# Editing a minibinder against a phage tail assembly protein

The target was a phage tail assembly protein from Pseudomonadota.

Target sequence: MTLAKRIAAKRADQQRGFSDVEEWGEADNPLRLYFTQVSARDIEKVQRKYPNFLAEPSMSAMVEMIIVKSEDEDGEKAFTLEDKSILLGEPVNVIAKVFGSIFDTDSPEDHLKN

Starting binder sequence: SEAIAEMRREAIEFFSEALEKAKDPEIRKQIEEIGDLALEALERARKKEEELIKAGDKEALEDLYFYLSIVGKMLASIVRLLLRTDEAIAAAAQ

Modelled complex:
Amino acid sequence: MTLAKRIAAKRADQQRGFSDVEEWGEADNPLRLYFTQVSARDIEKVQRKYPNFLAEPSMSAMVEMIIVKSEDEDGEKAFTLEDKSILLGEPVNVIAKVFGSIFDTDSPEDHLKN
Amino acid sequence: SEAIAEMRREAIEFFSEALEKAKDPEIRKQIEEIGDLALEALERARKKEEELIKAGDKEALEDLYFYLSIVGKMLASIVRLLLRTDEAIAAAAQ
Repeated sequence: MTLAKRIAAKRADQQRGFSDVEEWGEADNPLRLYFTQVSARDIEKVQRKYPNFLAEPSMSAMVEMIIVKSEDEDGEKAFTLEDKSILLGEPVNVIAKVFGSIFDTDSPEDHLKN
Repeated sequence: SEAIAEMRREAIEFFSEALEKAKDPEIRKQIEEIGDLALEALERARKKEEELIKAGDKEALEDLYFYLSIVGKMLASIVRLLLRTDEAIAAAAQ
């Protein structure tokens, strides 16, 4: 097994982080979004559309990252690009909270605290 | 202000610690470039903070601080990704 394949296999075994989004859920049932660890490819996808993403992310860039990273429980994409205009209608604090949650995957044991 | 000065101290400490860990020259260069972006952003934020204080716009000040905290989370995550890559490179060299 090559080094690159060993790196990929180790990453594939990692547990996903998650965030419970009360604002997008139903009564007493927050919507849970799941996130794999942020990869170089994820950053590149967003940076291609928003070249200034790392220095000064806009709301549009944050929403793009949310679409790229958000999964449901089954590992399927929670959003598509068609959802962008809908997500851009959401309160700034909700978008920023979800965006920040994507980057809160430092400890697997902390996934229960989201 | 004290808020931005504290953010700057935390950033300097974080990037210094990351550079103490990183061994690969290209990884170190990338961490340094991100550090430069962060410090430049904090300098722009200090100037913006001055303008908002003079205008008395407390809501915009809170928005500025919140935005900086989110950007800080993103940059820290990217540096941690770089450090993980550095560790893999070091492991392969053994």

All structures and outcomes here were computed predictions, and none was measured in a laboratory.

## Variant 1: p.Tyr67Trp + p.Ile78Val + p.Arg80Tyr

These helix 3 edits were predicted to impair binding relative to the starting design. Binder Tyr67 had hydrogen-bonded to the backbone of target Pro57, Ile78 had rested against target Ile43 and Leu54, and Arg80 had formed a salt bridge with target Asp106. Neutral tyrosine cannot supply that charge pair, a plausible cost, but the variant had no reliable placement on the target.

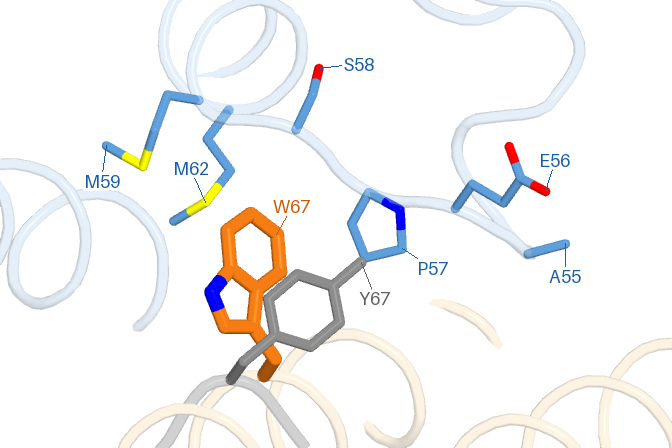
Binder p.Tyr67Trp near target Pro57 and Met62, with the old side chain gray, the new one orange and target residues blue. Dashes in these pictures mark polar contacts in a single prediction; some don't hold up in repeat predictions, and the text doesn't count them.

## Variant 2: p.Arg44Gln + p.Lys73Asn + p.Arg84Gln

This variant was predicted to bind more weakly, and its position was uncertain. Binder Arg44, on helix 2, and Arg84, on helix 3, had only grazed target Ala55 and Gln37, respectively. Binder Lys73, on helix 3, had formed a salt bridge with target Asp104, so its charge was perhaps the most missed.

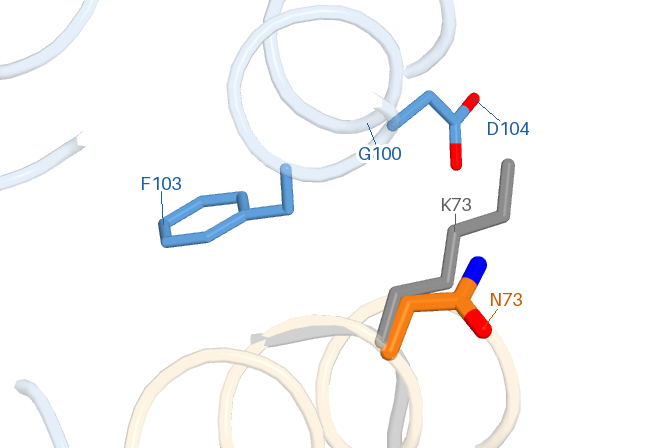
Binder p.Lys73Asn, overlaid on the earlier pose, near target Gly100, Phe103 and Asp104.

## Variant 3: p.Lys73Asp + p.Arg84Trp

The pair was predicted to impair binding. Aspartate at binder position 73 would face target Asp104 with a like charge, suggesting repulsion, although no dependable complex emerged to show this or to locate the tryptophan.

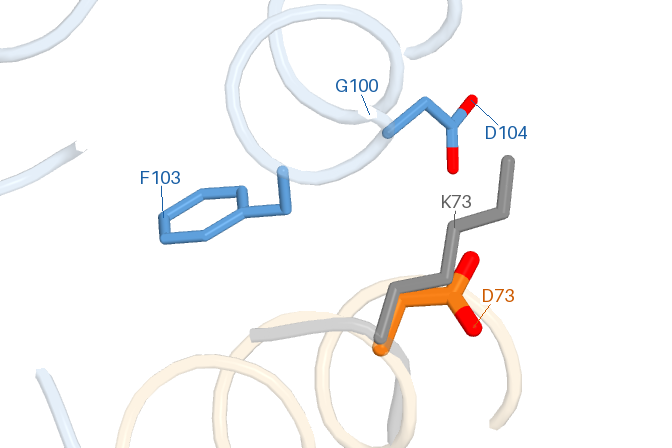
Binder p.Lys73Asp, overlaid on the earlier pose, near target Asp104.

## Variant 4: p.Arg44Met + p.Phe66Leu + p.Met74Gly

Weaker binding was predicted, with no trustworthy arrangement. On helix 3, binder Phe66 had touched target Ala96, while Met74 had nestled among target Phe53, Leu54, Pro57, Phe99 and Phe103. Glycine would leave this hydrophobic pocket empty and could loosen the helix.

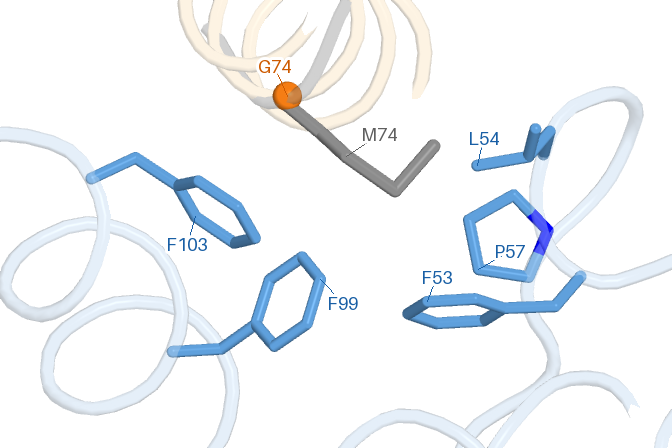
Binder p.Met74Gly, overlaid on the earlier pose, among target Phe53, Leu54, Phe99 and Phe103.

## Variant 5: p.Arg44Tyr + p.Val71Leu + p.Arg84Ile

This combination was predicted to bind more weakly. Binder Val71, on helix 3, had lain against target Pro57, where the longer leucine might not fit. Two positive charges also disappeared, and without a settled complex the cause remained open.

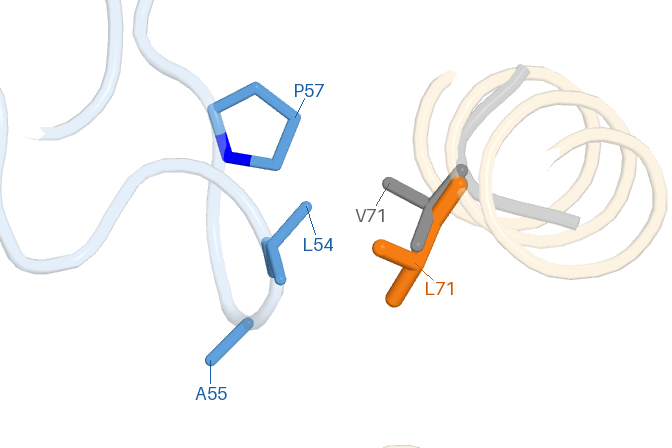
Binder p.Val71Leu, overlaid on the earlier pose, near target Leu54 and Pro57.

## Variant 6: p.Leu37Tyr + p.Ala41Ile + p.Arg46Glu

These helix 2 edits were predicted to impair binding. None of the original residues had consistently touched the target, and the variant could not be placed reliably, so contacts did not explain the result.

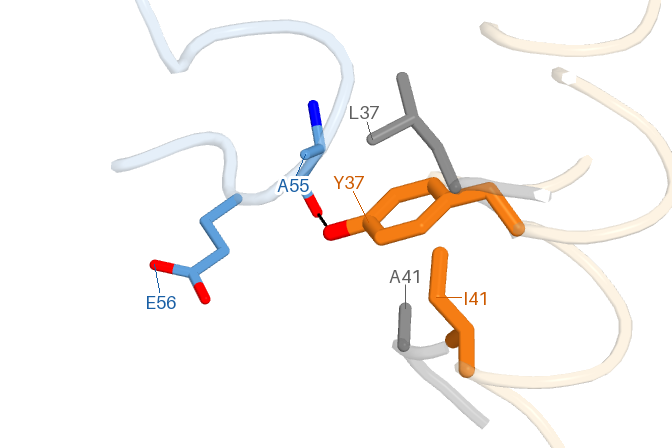
Binder p.Leu37Tyr + p.Ala41Ile near target Ala55 and Glu56.

## Variant 7: p.Tyr67Glu + p.Lys73Arg + p.Arg80Tyr

The prediction was again for weaker binding, in an unresolved orientation. Binder position 73 stayed positive, but position 80 lost the charge that had paired with target Asp106. Glutamate also put a charge where binder Tyr67 had covered nonpolar target Pro57 and Met62. Either change could have contributed.

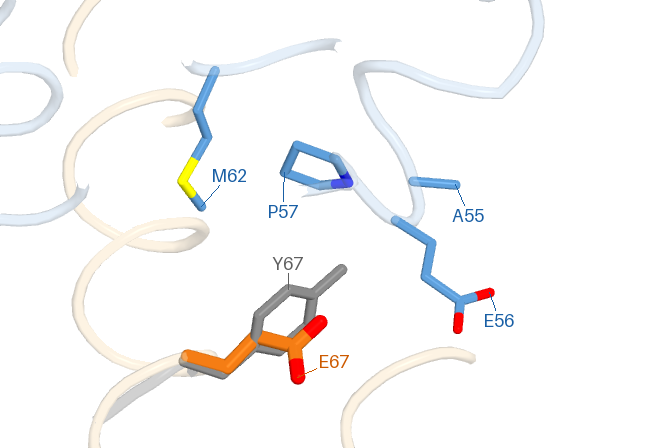
Binder p.Tyr67Glu, overlaid on the earlier pose, near target Pro57 and Met62.

## Variant 8: p.Ile78Val + p.Leu81Met

This variant was predicted to bind far more tightly and replaced the starting design as the current lead. On helix 3, the smaller binder Val78 kept target Ile43 but released Leu54. Flexible binder Met81 retained leucine's contact with target Ser39 and added Ala40.

On helix 2, binder Leu37 now met target Leu54 and Ala55, and binder Arg44 hydrogen-bonded to the latter's backbone. Together, the edits may have let both helices settle closer.

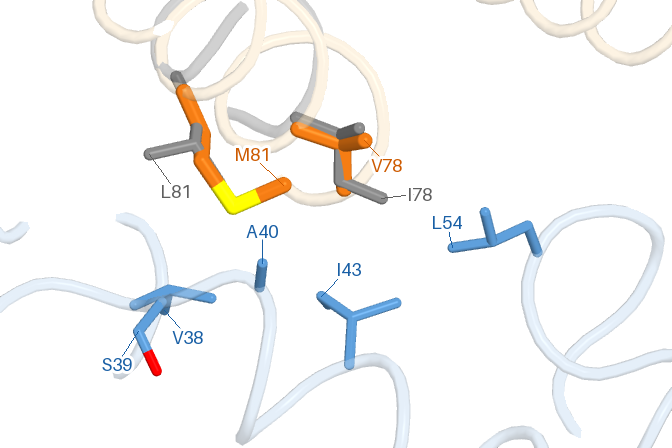
Binder p.Ile78Val + p.Leu81Met near target Ser39, Ala40, Ile43 and Leu54.

## Variant 9: p.Leu37Tyr + p.Val71Ser + p.Leu75Arg

These edits were predicted to improve binding greatly, and all entered the current lead. On helix 3, binder Leu75 had simply leaned on target Leu54, whereas Arg75 hydrogen-bonded to the backbone of target Leu54 and Ala55. Arginine's donor groups suit the exposed carbonyls at a helix end, a plausible source of the gain.

Binder Tyr37 and Ser71 kept their predecessors' partners. Binder Ile34 gained target Leu54 and Lys73 gained target Gly100, while Arg44 lost its hydrogen bond.

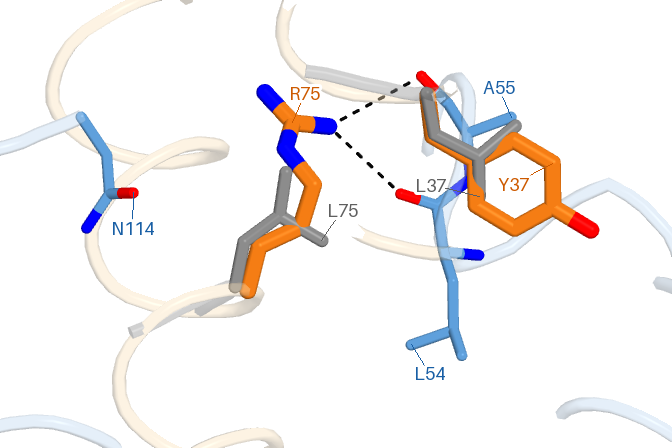
Binder p.Leu37Tyr + p.Leu75Arg near target Leu54 and Ala55.

## Variant 10: p.Tyr67Phe + p.Arg80Tyr

This variant was predicted to bind far more weakly than the current lead, with no credible placement. The binder lost a hydroxyl suited to bonding with the backbone of target Pro57, and the charge facing target Asp106. Every variant carrying p.Arg80Tyr had fared poorly, implicating the salt bridge without isolating it.

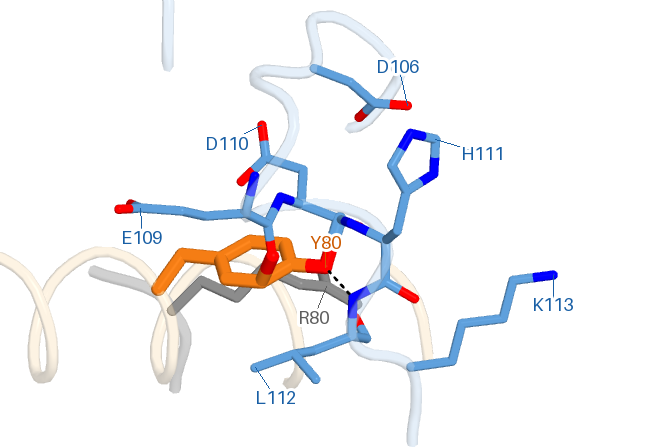
Binder p.Arg80Tyr near target Asp106, Glu109 and Asp110.

## Variant 11: p.Gly35Lys + p.Phe66Ala + p.Gly72Met

Predicted binding was essentially unchanged, and the edits were not kept. Binder positions 35 and 72 made no lasting target contact before or after. Binder Ala66 gave up phenylalanine's contacts with target Ala96 and Lys97, suggesting a dispensable ring, although the restored bond from binder Arg44 to target Ala55 may have compensated.

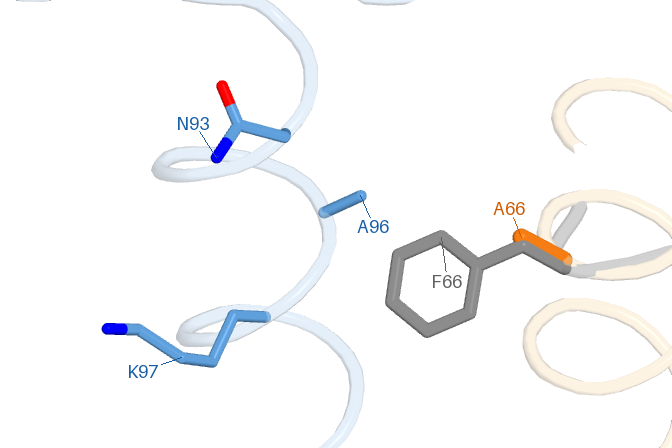
Binder p.Phe66Ala near target Asn93, Ala96 and Lys97.

## Variant 12: p.Glu62Lys + p.Asp63Asn + p.Ile70Gly

This helix 3 variant was predicted to bind more tightly and became the current lead. Neither acidic residue had steadily engaged the target. Binder Lys62 now touched target Asn93, while binder Asn63 met target Val92 and hydrogen-bonded to the Asn93 backbone. Unlike aspartate, asparagine has a side chain that can donate such bonds.

Binder Gly70 merely brushed target Phe99 and Gly100, where isoleucine had packed, but the gains apparently outweighed that loss.

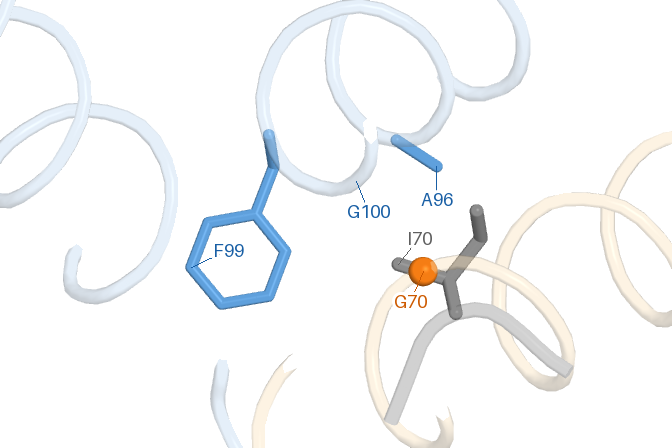
Binder p.Ile70Gly near target Ala96, Phe99 and Gly100.

## Variant 13: p.Asn63Gln + p.Lys73Phe + p.Arg75Thr

The edits were predicted to impair binding severely, leaving the complex ill-defined. Binder Phe73 could not form a salt bridge with target Asp104. Binder Thr75 was probably too short, and Gln63 perhaps too long, to reproduce the earlier bonds to the target backbone.

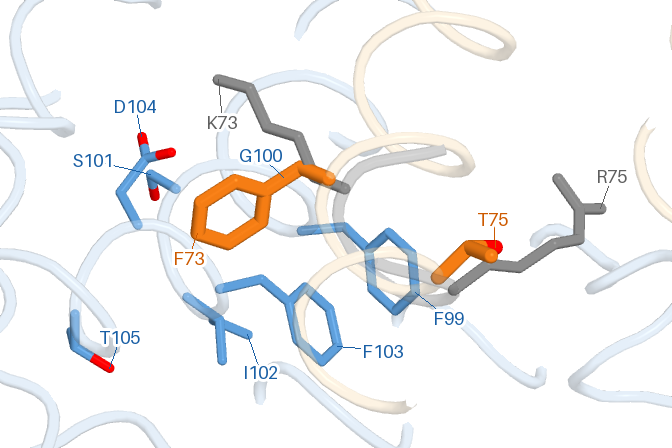
Binder p.Lys73Phe + p.Arg75Thr, overlaid on the earlier pose, with target Gly100, Phe103 and Asp104.

## Variant 14: p.Asn63Ser + p.Gly70Ala + p.Arg75Asn

Much weaker binding was predicted. Binder Ser63 kept target Val92 but lost the bond to Asn93, and binder Asn75 only skimmed target Leu54, without arginine's backbone bonds. Binder Ser77 also lost its hydrogen bond to target Asp106. Binder Ala70 gained packing against target Ala96 and Phe99, apparently too little to compensate.

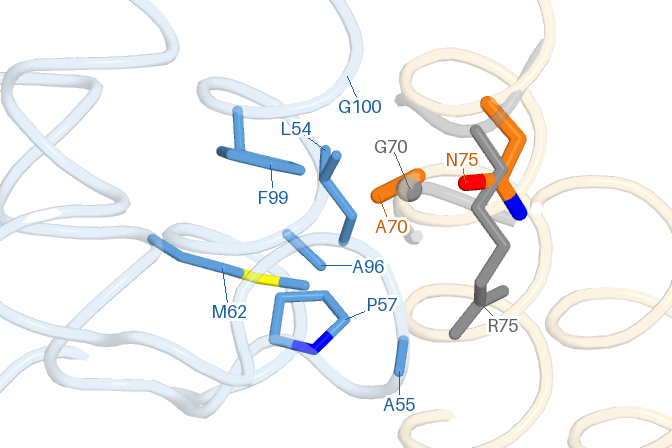
Binder p.Gly70Ala + p.Arg75Asn near target Leu54, Ala55, Ala96 and Phe99.

## Variant 15: p.Ile34Pro + p.Asn63Lys + p.Phe66Leu

This variant was predicted to bind far more weakly, and its new contacts could not be determined. Proline may have distorted helix 2 where binder Ile34 had met target Leu54. Lysine was also an unlikely substitute for the short amide of binder Asn63 beside target Asn93.

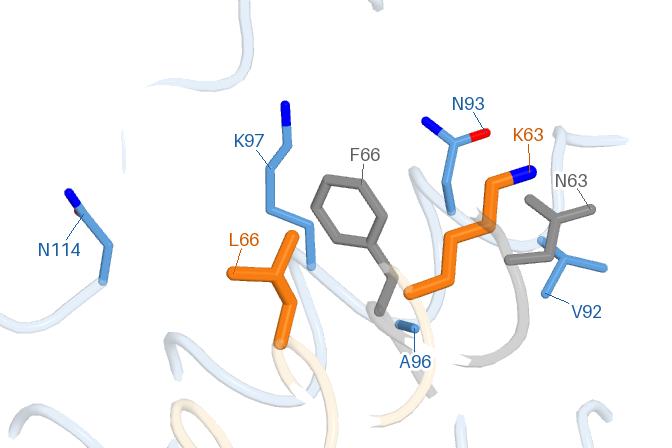
Binder p.Asn63Lys + p.Phe66Leu, overlaid on the earlier pose, near target Val92, Asn93 and Lys97.

## Variant 16: p.Tyr67Val + p.Ser71Val + p.Met81Gln

Predicted binding hardly moved, so the current lead stood. Binder Val67 lost tyrosine's hydrogen bond and close packing, while Val71 still touched target Pro57. Binder Gln81 exchanged methionine's packing for hydrogen bonds to the backbone of target Val38 and Ala40, possibly balancing the losses.

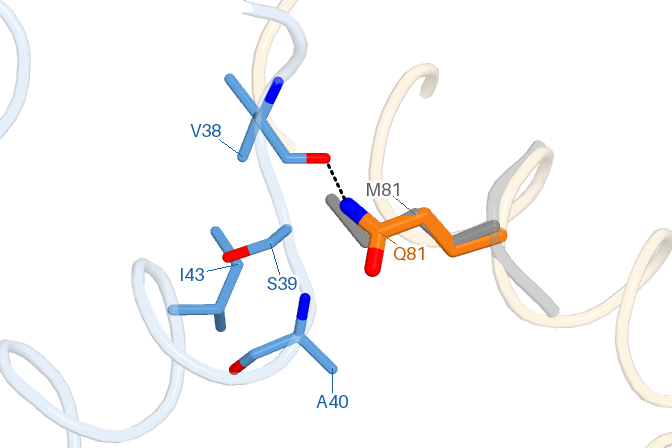
Binder p.Met81Gln near target Val38, Ser39, Ala40 and Ile43.

## Variant 17: p.Phe66Arg + p.Tyr67Gln + p.Arg84Leu

This variant was predicted to bind about as tightly as the current lead and was not retained. Binder Arg66 added a hydrogen bond to target Asn93, whereas Gln67 lost the bond to target Pro57 and lay against target Met59 and Val92. These changes may have cancelled out. Binder Leu84 gave up only glancing contacts.

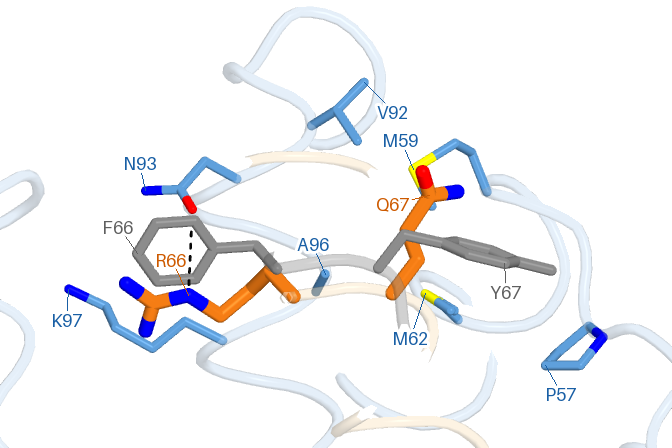
Binder p.Phe66Arg + p.Tyr67Gln near target Pro57, Met59, Val92 and Asn93.

## The final design and what the target wants

Variant 12 was the best overall and was predicted to bind far more tightly than the start. It carried p.Leu37Tyr + p.Glu62Lys + p.Asp63Asn + p.Ile70Gly + p.Val71Ser + p.Leu75Arg + p.Ile78Val + p.Leu81Met.

Final binder sequence: SEAIAEMRREAIEFFSEALEKAKDPEIRKQIEEIGDYALEALERARKKEEELIKAGDKEALKNLYFYLSGSGKMRASVVRMLLRTDEAIAAAAQ

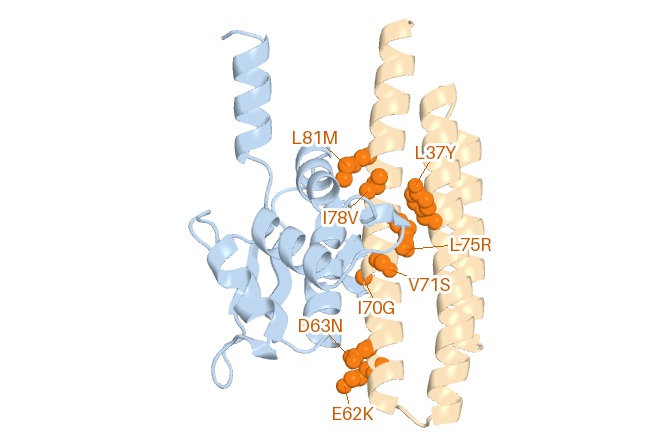
The final complex, with the target pale blue, the binder pale orange and side chains that differ from the start as orange spheres.

Because edits always came in groups, preferences at single positions are inferences. The predictions favored a hydrophobic center, with binder Met74 in the target's phenylalanine-rich pocket, Val78 and Met81 near target Ile43, and Ile34 and Tyr37 over target Leu54. Around it, they favored hydrogen bonds to the target backbone from binder Asn63 and Arg75, and positive binder Lys73 and Arg80 opposite target Asp104 and Asp106.

Binder positions 66, 67, 70 and 81 accepted quite different side chains in some combinations. The predictions argued against emptying the pocket at binder position 74, removing the charge at 73 or 80, shortening Arg75, resizing Asn63 or placing proline in helix 2.